Design review of a nanobody against a Gp49-like protein

The target is a phage-derived Gp49-like protein from Bacteroidota, possibly a single domain of it: MNESSDVRKVIIFGEHFWEFYNAQTPKIKERINWTIKLIKTVERVPTKYLKNITGTTLYEMRMISGTNIYRIFCFFDKGKLVVVLNGFQKKSQKTPKNEIKLAEKLQKQYYDEQN

The starting binder is a nanobody of 126 residues: QVQLVESGGGLVQAGGSLRLSCAASGRTDRVSHMGWFRQAQGKEREFVATIDVLLLNTYYTNSVKGRFTISRDDATNTVYLQMNSLKPEDTAIYYCAARKYSRGFPVDLLDKYDYWGQGTQVTVSS

This is the structural model for those sequences.
């Protein structure tokens, strides 16, 4: 019954997100899980939780726990499929360029494996 | 090390139902999918169904779609296979299997599963 009511499918590509996820506390894992469920089930996800990275096809999932800020990079493949790539704790106002470059590399790898 | 323990197999008449369980223990933090393969007498082991342990995406071989449902209980690290409308051709040893997230896609290839249970017999009589 219920699983078919999701509006999006979410998958994880590669191992970078898993390594990030497994390093987090149970509290942060629960926050990540909740945000992913929101993306799976809510037609219009508020930008508080999911926002386009300007000038790219990447999106960032956005989570806060106390003063700690977390970002998870993803993209949409064919509209309703969300592909999760990597995650990190944000330690400054600027998103690290290396994390964006990693996400772009992973996105390219994803598409290369499609063909 | 991951240990997988299956239960719930048995003998059932065609059209009947069985529910298989697989409990995982040990170092499960690296497991991305848990699922089921089956092996009928004289045949190769084949994929049945798998579930992503975090995202709960489900994958099924075509011959069981609509009849079998895989699900997971996160609190107990247990995966279930609800088998409805059973047919004699479903008769097999059913093996629980788990794979690490480093294996990537696709999720239905036998040689990408790292951990295996001992198997449980399912026999469907006509």
């Amino acid at each position: 019954m219920n699983e078919s009511s999701d509006v999006r499918k979410v998958i994880i590509f590669g191992e970078h997100f898993w390594e990030f996820y497994n390093a987090q506390t149970p509290k942060i894992k629960e926050r990540i899980n909740w945000t992913i469920k929101l993306i799976k089930t809510v037609e219009r996800v508020p930008t508080k939780y999911l926002k386009n990275i300007t000038g790219t096809t990447l999106y960032e999932m956005r989570m806060i726990s106390g003063t700690n800020i977390y970002r998870i990079f993803c993209f949409f493949d064919k509209g309703k499929l969300v592909v999760v790539l990597n995650g990190f704790q944000k330690k400054s106002q600027k998103t690290p360029k290396n994390e964006i470059k990693l996400a772009e590399k992973l996105q390219k790898q994803y598409y290369d494996e499609q063909n | 090390q991951v240990q997988l323990v299956e239960s719930g197999g048995g003998l059932v008449q065609a059209g009947g139902s069985l529910r298989l369980s697989c409990a995982a223990s040990g170092r499960t933090d690296r497991v991305s999918h848990m699922g089921w393969f089956r092996q009928a007498q004289g045949k190769e082991r084949e994929f049945v169904a798998t579930i992503d342990v975090l995202l709960l995406n489900t994958y099924y071989t075509n011959s069981v779609k609509g009849r079998f449902t895989i699900s997971r209980d996160d609190a107990t690290n247990t995966v279930y296979l609800q088998m409805n409308s059973l047919k004699p051709e479903d008769t097999a040893i059913y093996y629980c299997a788990a794979r690490k997230y480093s294996r990537g896609f696709p999720v239905d290839l036998l040689d990408k599963y790292d951990y295996w249970g001992q198997g449980t017999q399912v026999t469907v009589s006509s």

The site centers on a target strand, Lys9 to Ile12, and a nearby helix carrying Glu15, Trp18, Tyr21 and Asn22. The binder's Leu55, Asn57 and Phe105 lie along the strand, while its Ser32, Leu54 and Tyr101 gather around Trp18. Numbering runs sequentially along each chain, with no antibody scheme. All structures and binding outcomes here are computed, and none has been measured. Each variant is built on and compared with the reference, the best design up to that point.

R30L+Y101I, placed in the starting design, seems highly unfavorable to predicted binding. Position 30 in CDR1 makes no lasting contact as either arginine or leucine. In CDR3, Tyr101 rests against the target's Glu15 and Trp18, whereas isoleucine keeps only Trp18. Losing the ring's reach is a plausible cause, though the mutations are not tested separately.

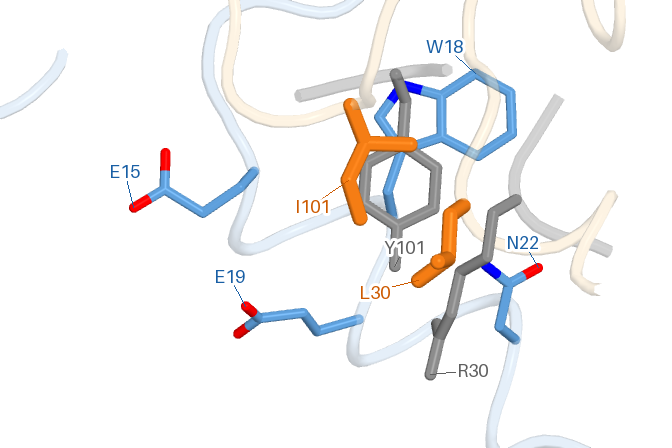
R30L+Y101I with the target's Glu15, Trp18, Glu19 and Asn22, showing old side chains in gray, new ones in orange and target residues in blue. Only one of the repeated predictions is pictured each time, with dashes for its possible hydrogen bonds; some don't hold up in repeat predictions, and the text doesn't count them.

The N57L variant is predicted to leave the binder far less able to bind. Asn57 in CDR2 lies against the target's Lys9 and hydrogen bonds to the backbone of Val10. Leucine is similar in size but cannot make that bond, and the variant has no reliable placement on the target. The strand's backbone probably needs a polar partner here.

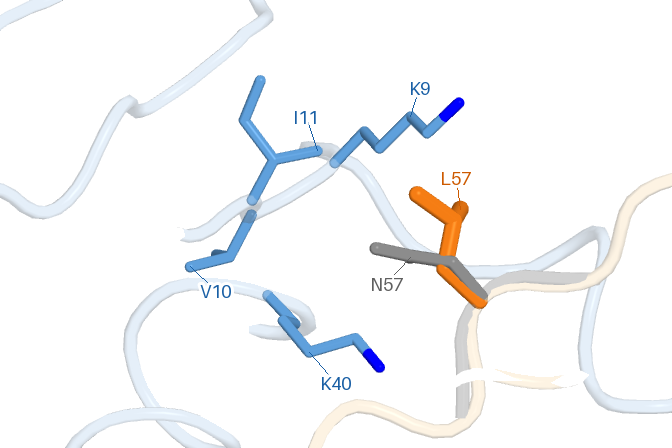
N57L laid onto the reference's pose, beside the target's Lys9, Val10, Ile11 and Lys40.

Against this target, L54I makes for a much worse binder in the prediction. Leu54 in CDR2 nestles against the target's Trp18 and Tyr21, and with isoleucine the binding geometry becomes uncertain. The two residues are equally large and greasy, but isoleucine branches next to the backbone, which suggests that this aromatic patch is selective about shape.

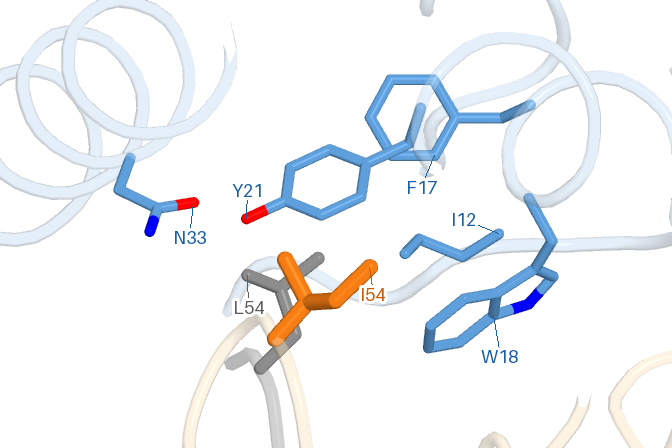
L54I among the target's Ile12, Phe17, Trp18, Tyr21 and Asn33.

Compared with the reference, S32G+Y59H is predicted to reduce affinity sharply. Ser32 in CDR1 sits against the target's Trp18, and Tyr59 in CDR2 only grazes Lys9 and Ile11. The variant yields no dependable complex. Glycine removes a contacting side chain and may loosen the loop, while histidine offers a smaller, more polar ring, so either could be responsible.

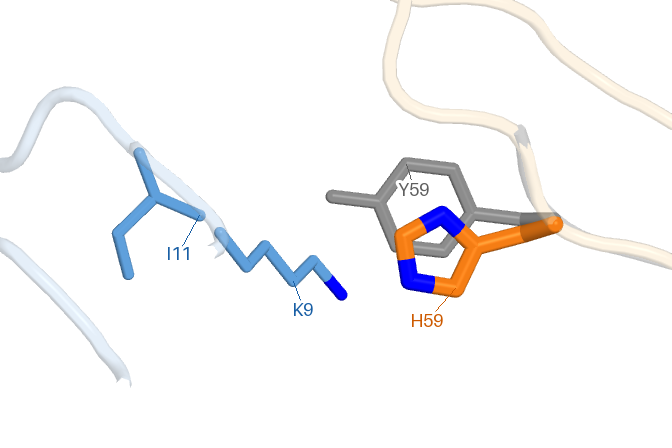
Y59H laid onto the reference's pose, near the target's Lys9 and Ile11.

If the binder takes on R30S, its modelled engagement with the target will likely be enhanced. Neither arginine nor serine holds a steady contact from this CDR1 position, so the contacts do not explain the gain. R30S is carried forward in the new reference.

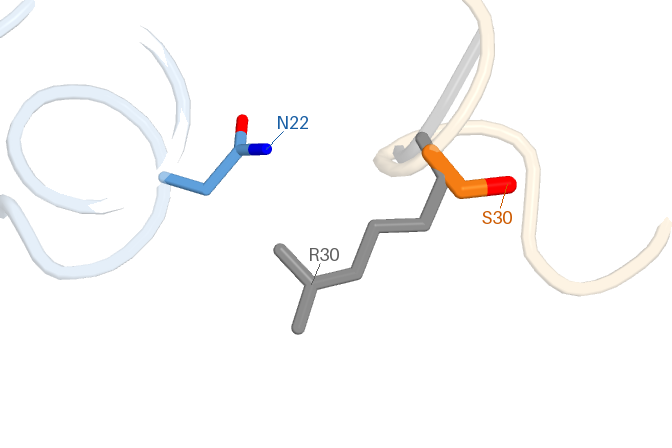
R30S with the target's Asn22.

Given D52E+V53T, the model expects improved binding. In CDR2, Asp52 only brushes the target's Trp18, while the longer glutamate settles against it. Position 53 stays at the fringe of the same ring as either valine or the similarly shaped threonine. The added reach at 52 may help, but the gain belongs to the pair, and both mutations join the reference.

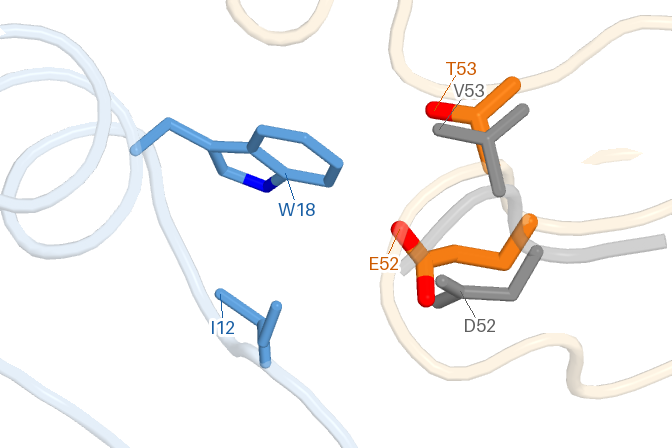
D52E+V53T beside the target's Ile12 and Trp18.

Placing D29S+L54V+Y101L+S102Y in the reference appears strongly unfavorable to predicted binding. In the reference, Asp29 makes a backbone hydrogen bond with the target's Asn22, Leu54 meets Trp18 and Tyr21, Tyr101 now spans Glu15, Trp18 and Glu19, and Ser102 skims Glu15. The variant cannot be placed with confidence. Valine branches early, like the isoleucine tried at 54, making it a reasonable suspect among several.

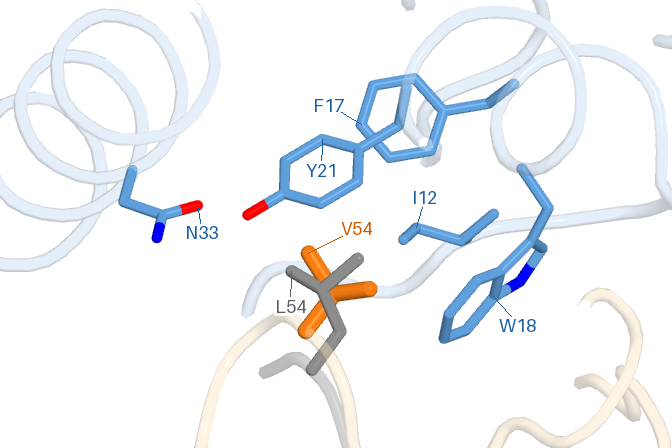
L54V with the target's Ile12, Phe17, Trp18, Tyr21 and Asn33.

The V31I+F105R variant is expected to leave the binder about as able to bind as before. Position 31 in CDR1 remains marginal to the target's Trp18. In CDR3, Phe105 touches Ile11 and Phe13. Arginine gives up Ile11, keeps Phe13, reaches Tyr110 and forms a salt bridge with Glu113. The new contacts may roughly offset the lost hydrophobic one, and the reference is unchanged.

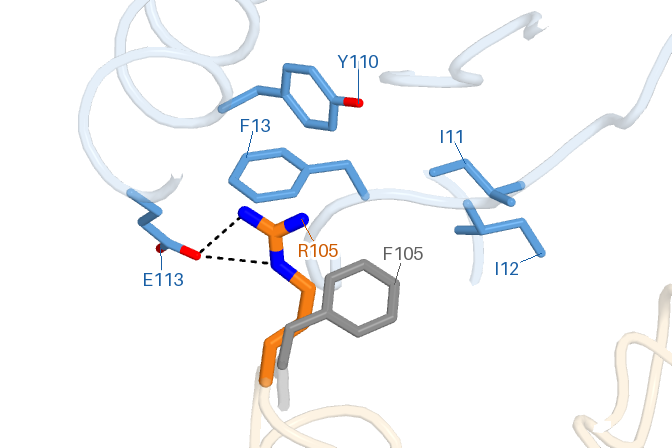
F105R with the target's Ile11, Ile12, Phe13, Tyr110 and Glu113.

L55I+Y101F makes for a far worse predicted binder against the target. Leu55 in CDR2 fits among the target's Val10, Ile11, Ile12 and Ile36, with a backbone hydrogen bond to Lys40, and Tyr101 covers Glu15, Trp18 and Glu19. Although both mutations are conservative, no trustworthy pose emerges. Isoleucine may fit the hydrophobic cluster poorly, or the tyrosine hydroxyl may matter beside the glutamates.

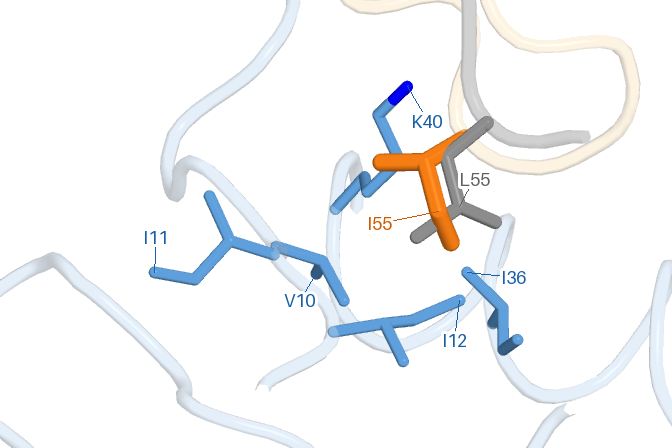
L55I among the target's Val10, Ile11, Ile12, Ile36 and Lys40.

Relative to the reference, D29E+T53V+L55G+Y101F is predicted to lower affinity greatly. The binder loses any well-defined position, so its contacts with the target's Asn22, Trp18 and strand cannot be followed. Glycine strips away the side chain that fills the cluster around Val10 and Ile36, a likely cost. The variant also drops the Tyr101 hydroxyl and undoes the earlier mutation at 53, so the cause stays open.

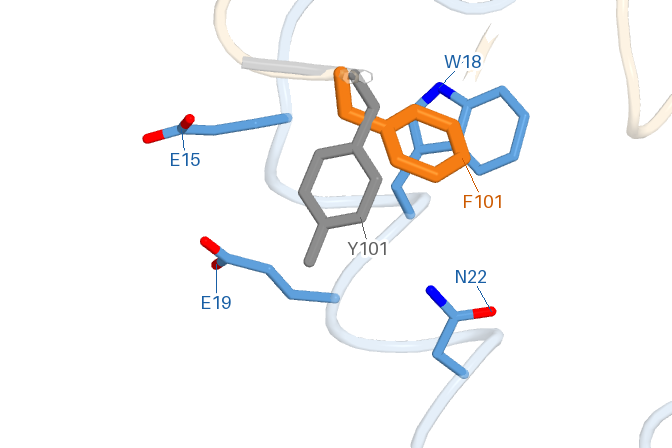
Y101F laid onto the reference's pose, by the target's Glu15, Trp18, Glu19 and Asn22.

With D29Q+L54V+L55I+Y101L, the binder's modelled engagement will likely be severely impaired. The mutations alter its contacts with the target's Asn22, the Trp18 and Tyr21 patch, the strand and the helix glutamates all at once, and the predicted arrangement is unreliable. Both CDR2 leucines become early-branching residues, so the result agrees with a need for leucine's shape without isolating it.

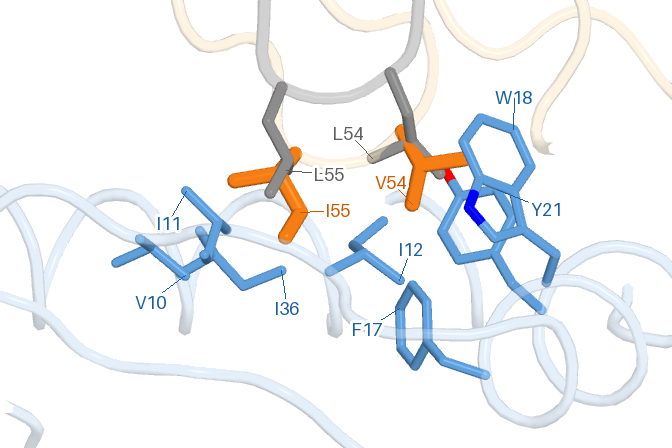
L54V+L55I with the target's Val10, Ile11, Ile12, Phe17, Trp18, Tyr21 and Ile36.

Given D29L+S32Q, the model expects greatly diminished binding. These CDR1 positions normally supply the backbone bond to the target's Asn22 and a close contact with Trp18, and the variant finds no convincing fit. Glutamine may be too long for the space serine occupies. Leucine at 29 could in principle keep a backbone bond, but it removes an acidic side chain.

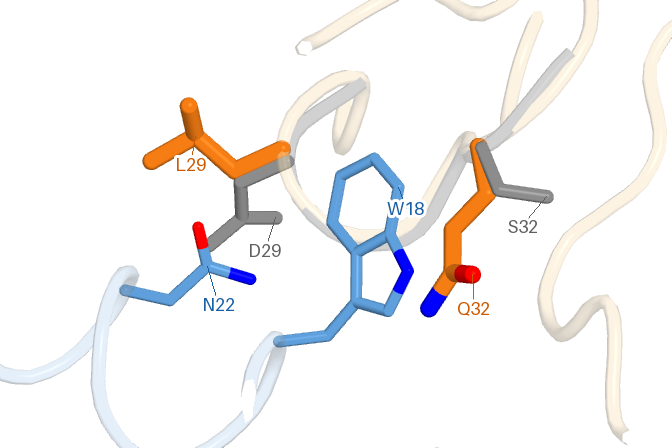
D29L+S32Q laid onto the reference's pose, near the target's Trp18 and Asn22.

S32M+S102Y, introduced into the reference, also seems very unfavorable to predicted binding. Bulky residues replace Ser32, against the target's Trp18, and Ser102, at the edge of Glu15, and the complex is again poorly defined. Crowding is a plausible reason. Position 32 has now fared badly with both smaller and larger residues, though always alongside another mutation.

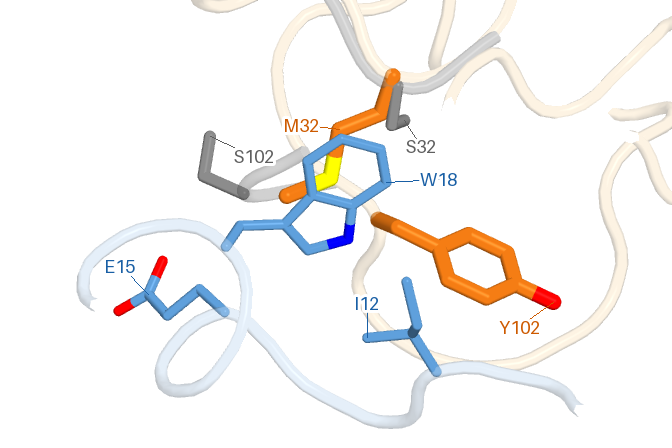
S32M+S102Y laid onto the reference's pose, with the target's Ile12, Glu15 and Trp18.

The D29E+G104R+F105R+P106R variant is predicted to leave the binder better able to bind. Glu29 keeps the backbone bond to the target's Asn22. In CDR3, Gly104 and Pro106 have no steady contacts, whereas Arg104 forms a salt bridge with Glu113 and Arg106 leans on Asn115. Arg105 trades Ile11 for Tyr110 and Glu113, retains Phe13, and hydrogen bonds to Tyr110, including its backbone.

Unmutated binder residues respond too. Ser102 gains a backbone-to-backbone hydrogen bond with the target's Gly14, and Arg103 meets Phe13 and forms a salt bridge with Glu15, while Glu52 loses its contact with Trp18. Replacing glycine and proline may reshape the loop so that its arginines reach the acidic and aromatic residues here. F105R brought no predicted gain when paired with V31I, so context seems to matter. All four mutations are carried forward.

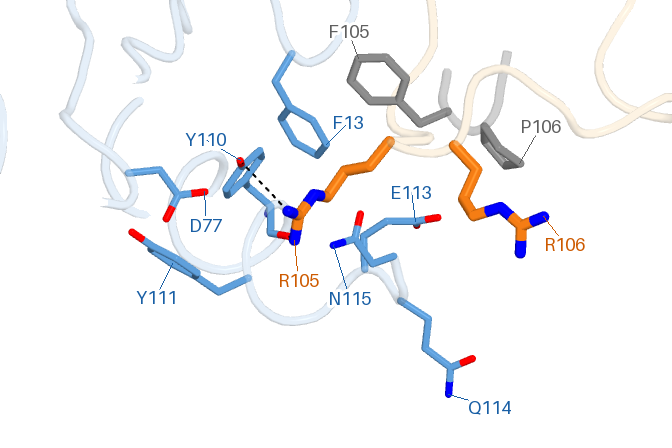
F105R+P106R with the target's Phe13, Asp77, Tyr110, Tyr111, Glu113, Gln114 and Asn115.

Against the target, V31F+L55V makes for a much poorer binder in the model. Phe31, like valine, hardly reaches the target's Trp18. Val55 keeps Val10 and Ile12 and makes a backbone bond to Lys40 that the current reference lacks, but it loses Ile11 and Ile36. The binder's Leu54 picks up Phe17, yet Arg104 loses its salt bridge, and Arg105 loses Phe13 and the bond to the Tyr110 backbone. An underfilled cluster at 55 may shift the whole binder, though V31F could contribute. Neither mutation is kept.

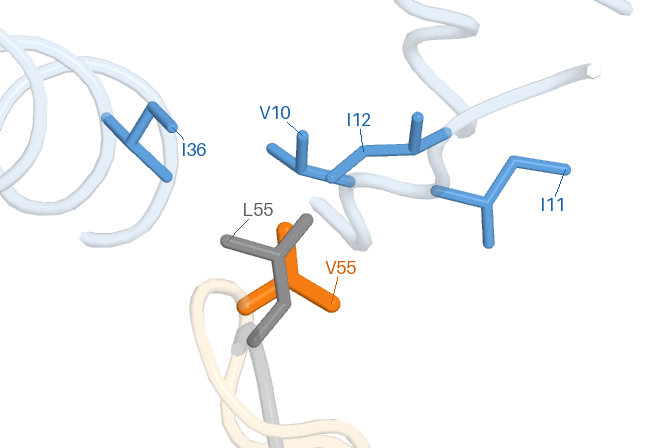
L55V among the target's Val10, Ile11, Ile12 and Ile36.

The best design overall carries D29E+R30S+D52E+V53T+G104R+F105R+P106R. It is predicted to bind far better than the start, with a confidently modelled interface.

Its sequence is: QVQLVESGGGLVQAGGSLRLSCAASGRTESVSHMGWFRQAQGKEREFVATIETLLLNTYYTNSVKGRFTISRDDATNTVYLQMNSLKPEDTAIYYCAARKYSRRRRVDLLDKYDYWGQGTQVTVSS

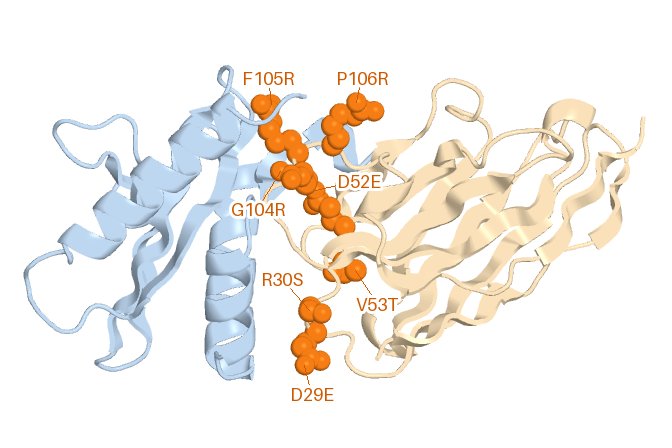
The whole final complex, with the target in pale blue, the binder in pale orange and side chains that differ from the start as orange spheres.

The predictions favor a binder with a closely fitted CDR2. That means leucine at 54 against the target's Trp18 and Tyr21, leucine at 55 among Val10, Ile11, Ile12 and Ile36, and asparagine at 57 to bond with the Val10 backbone. Around the target's helix, they favor keeping the small Ser32 and the aromatic, hydroxyl-bearing Tyr101, with an acidic residue at 29 whose backbone meets Asn22. Serine is preferred to arginine at 30, and Glu52 and Thr53 are supported as a pair.

In CDR3, the predictions favor a small Ser102 beside the target's Gly14, followed by arginines at 103 to 106. These pair with Glu15 and Glu113 and lie along Phe13, Tyr110 and Asn115. Arg103 also hydrogen bonds to Gln109, but it sits near the target's Lys105, so more positive charge there calls for caution. The mutations to avoid are early-branching residues at 54 or 55, a nonpolar residue at 57, and replacements of Ser32 or Tyr101. Of these, only L54I and N57L are tested alone, so the other warnings rest on combinations.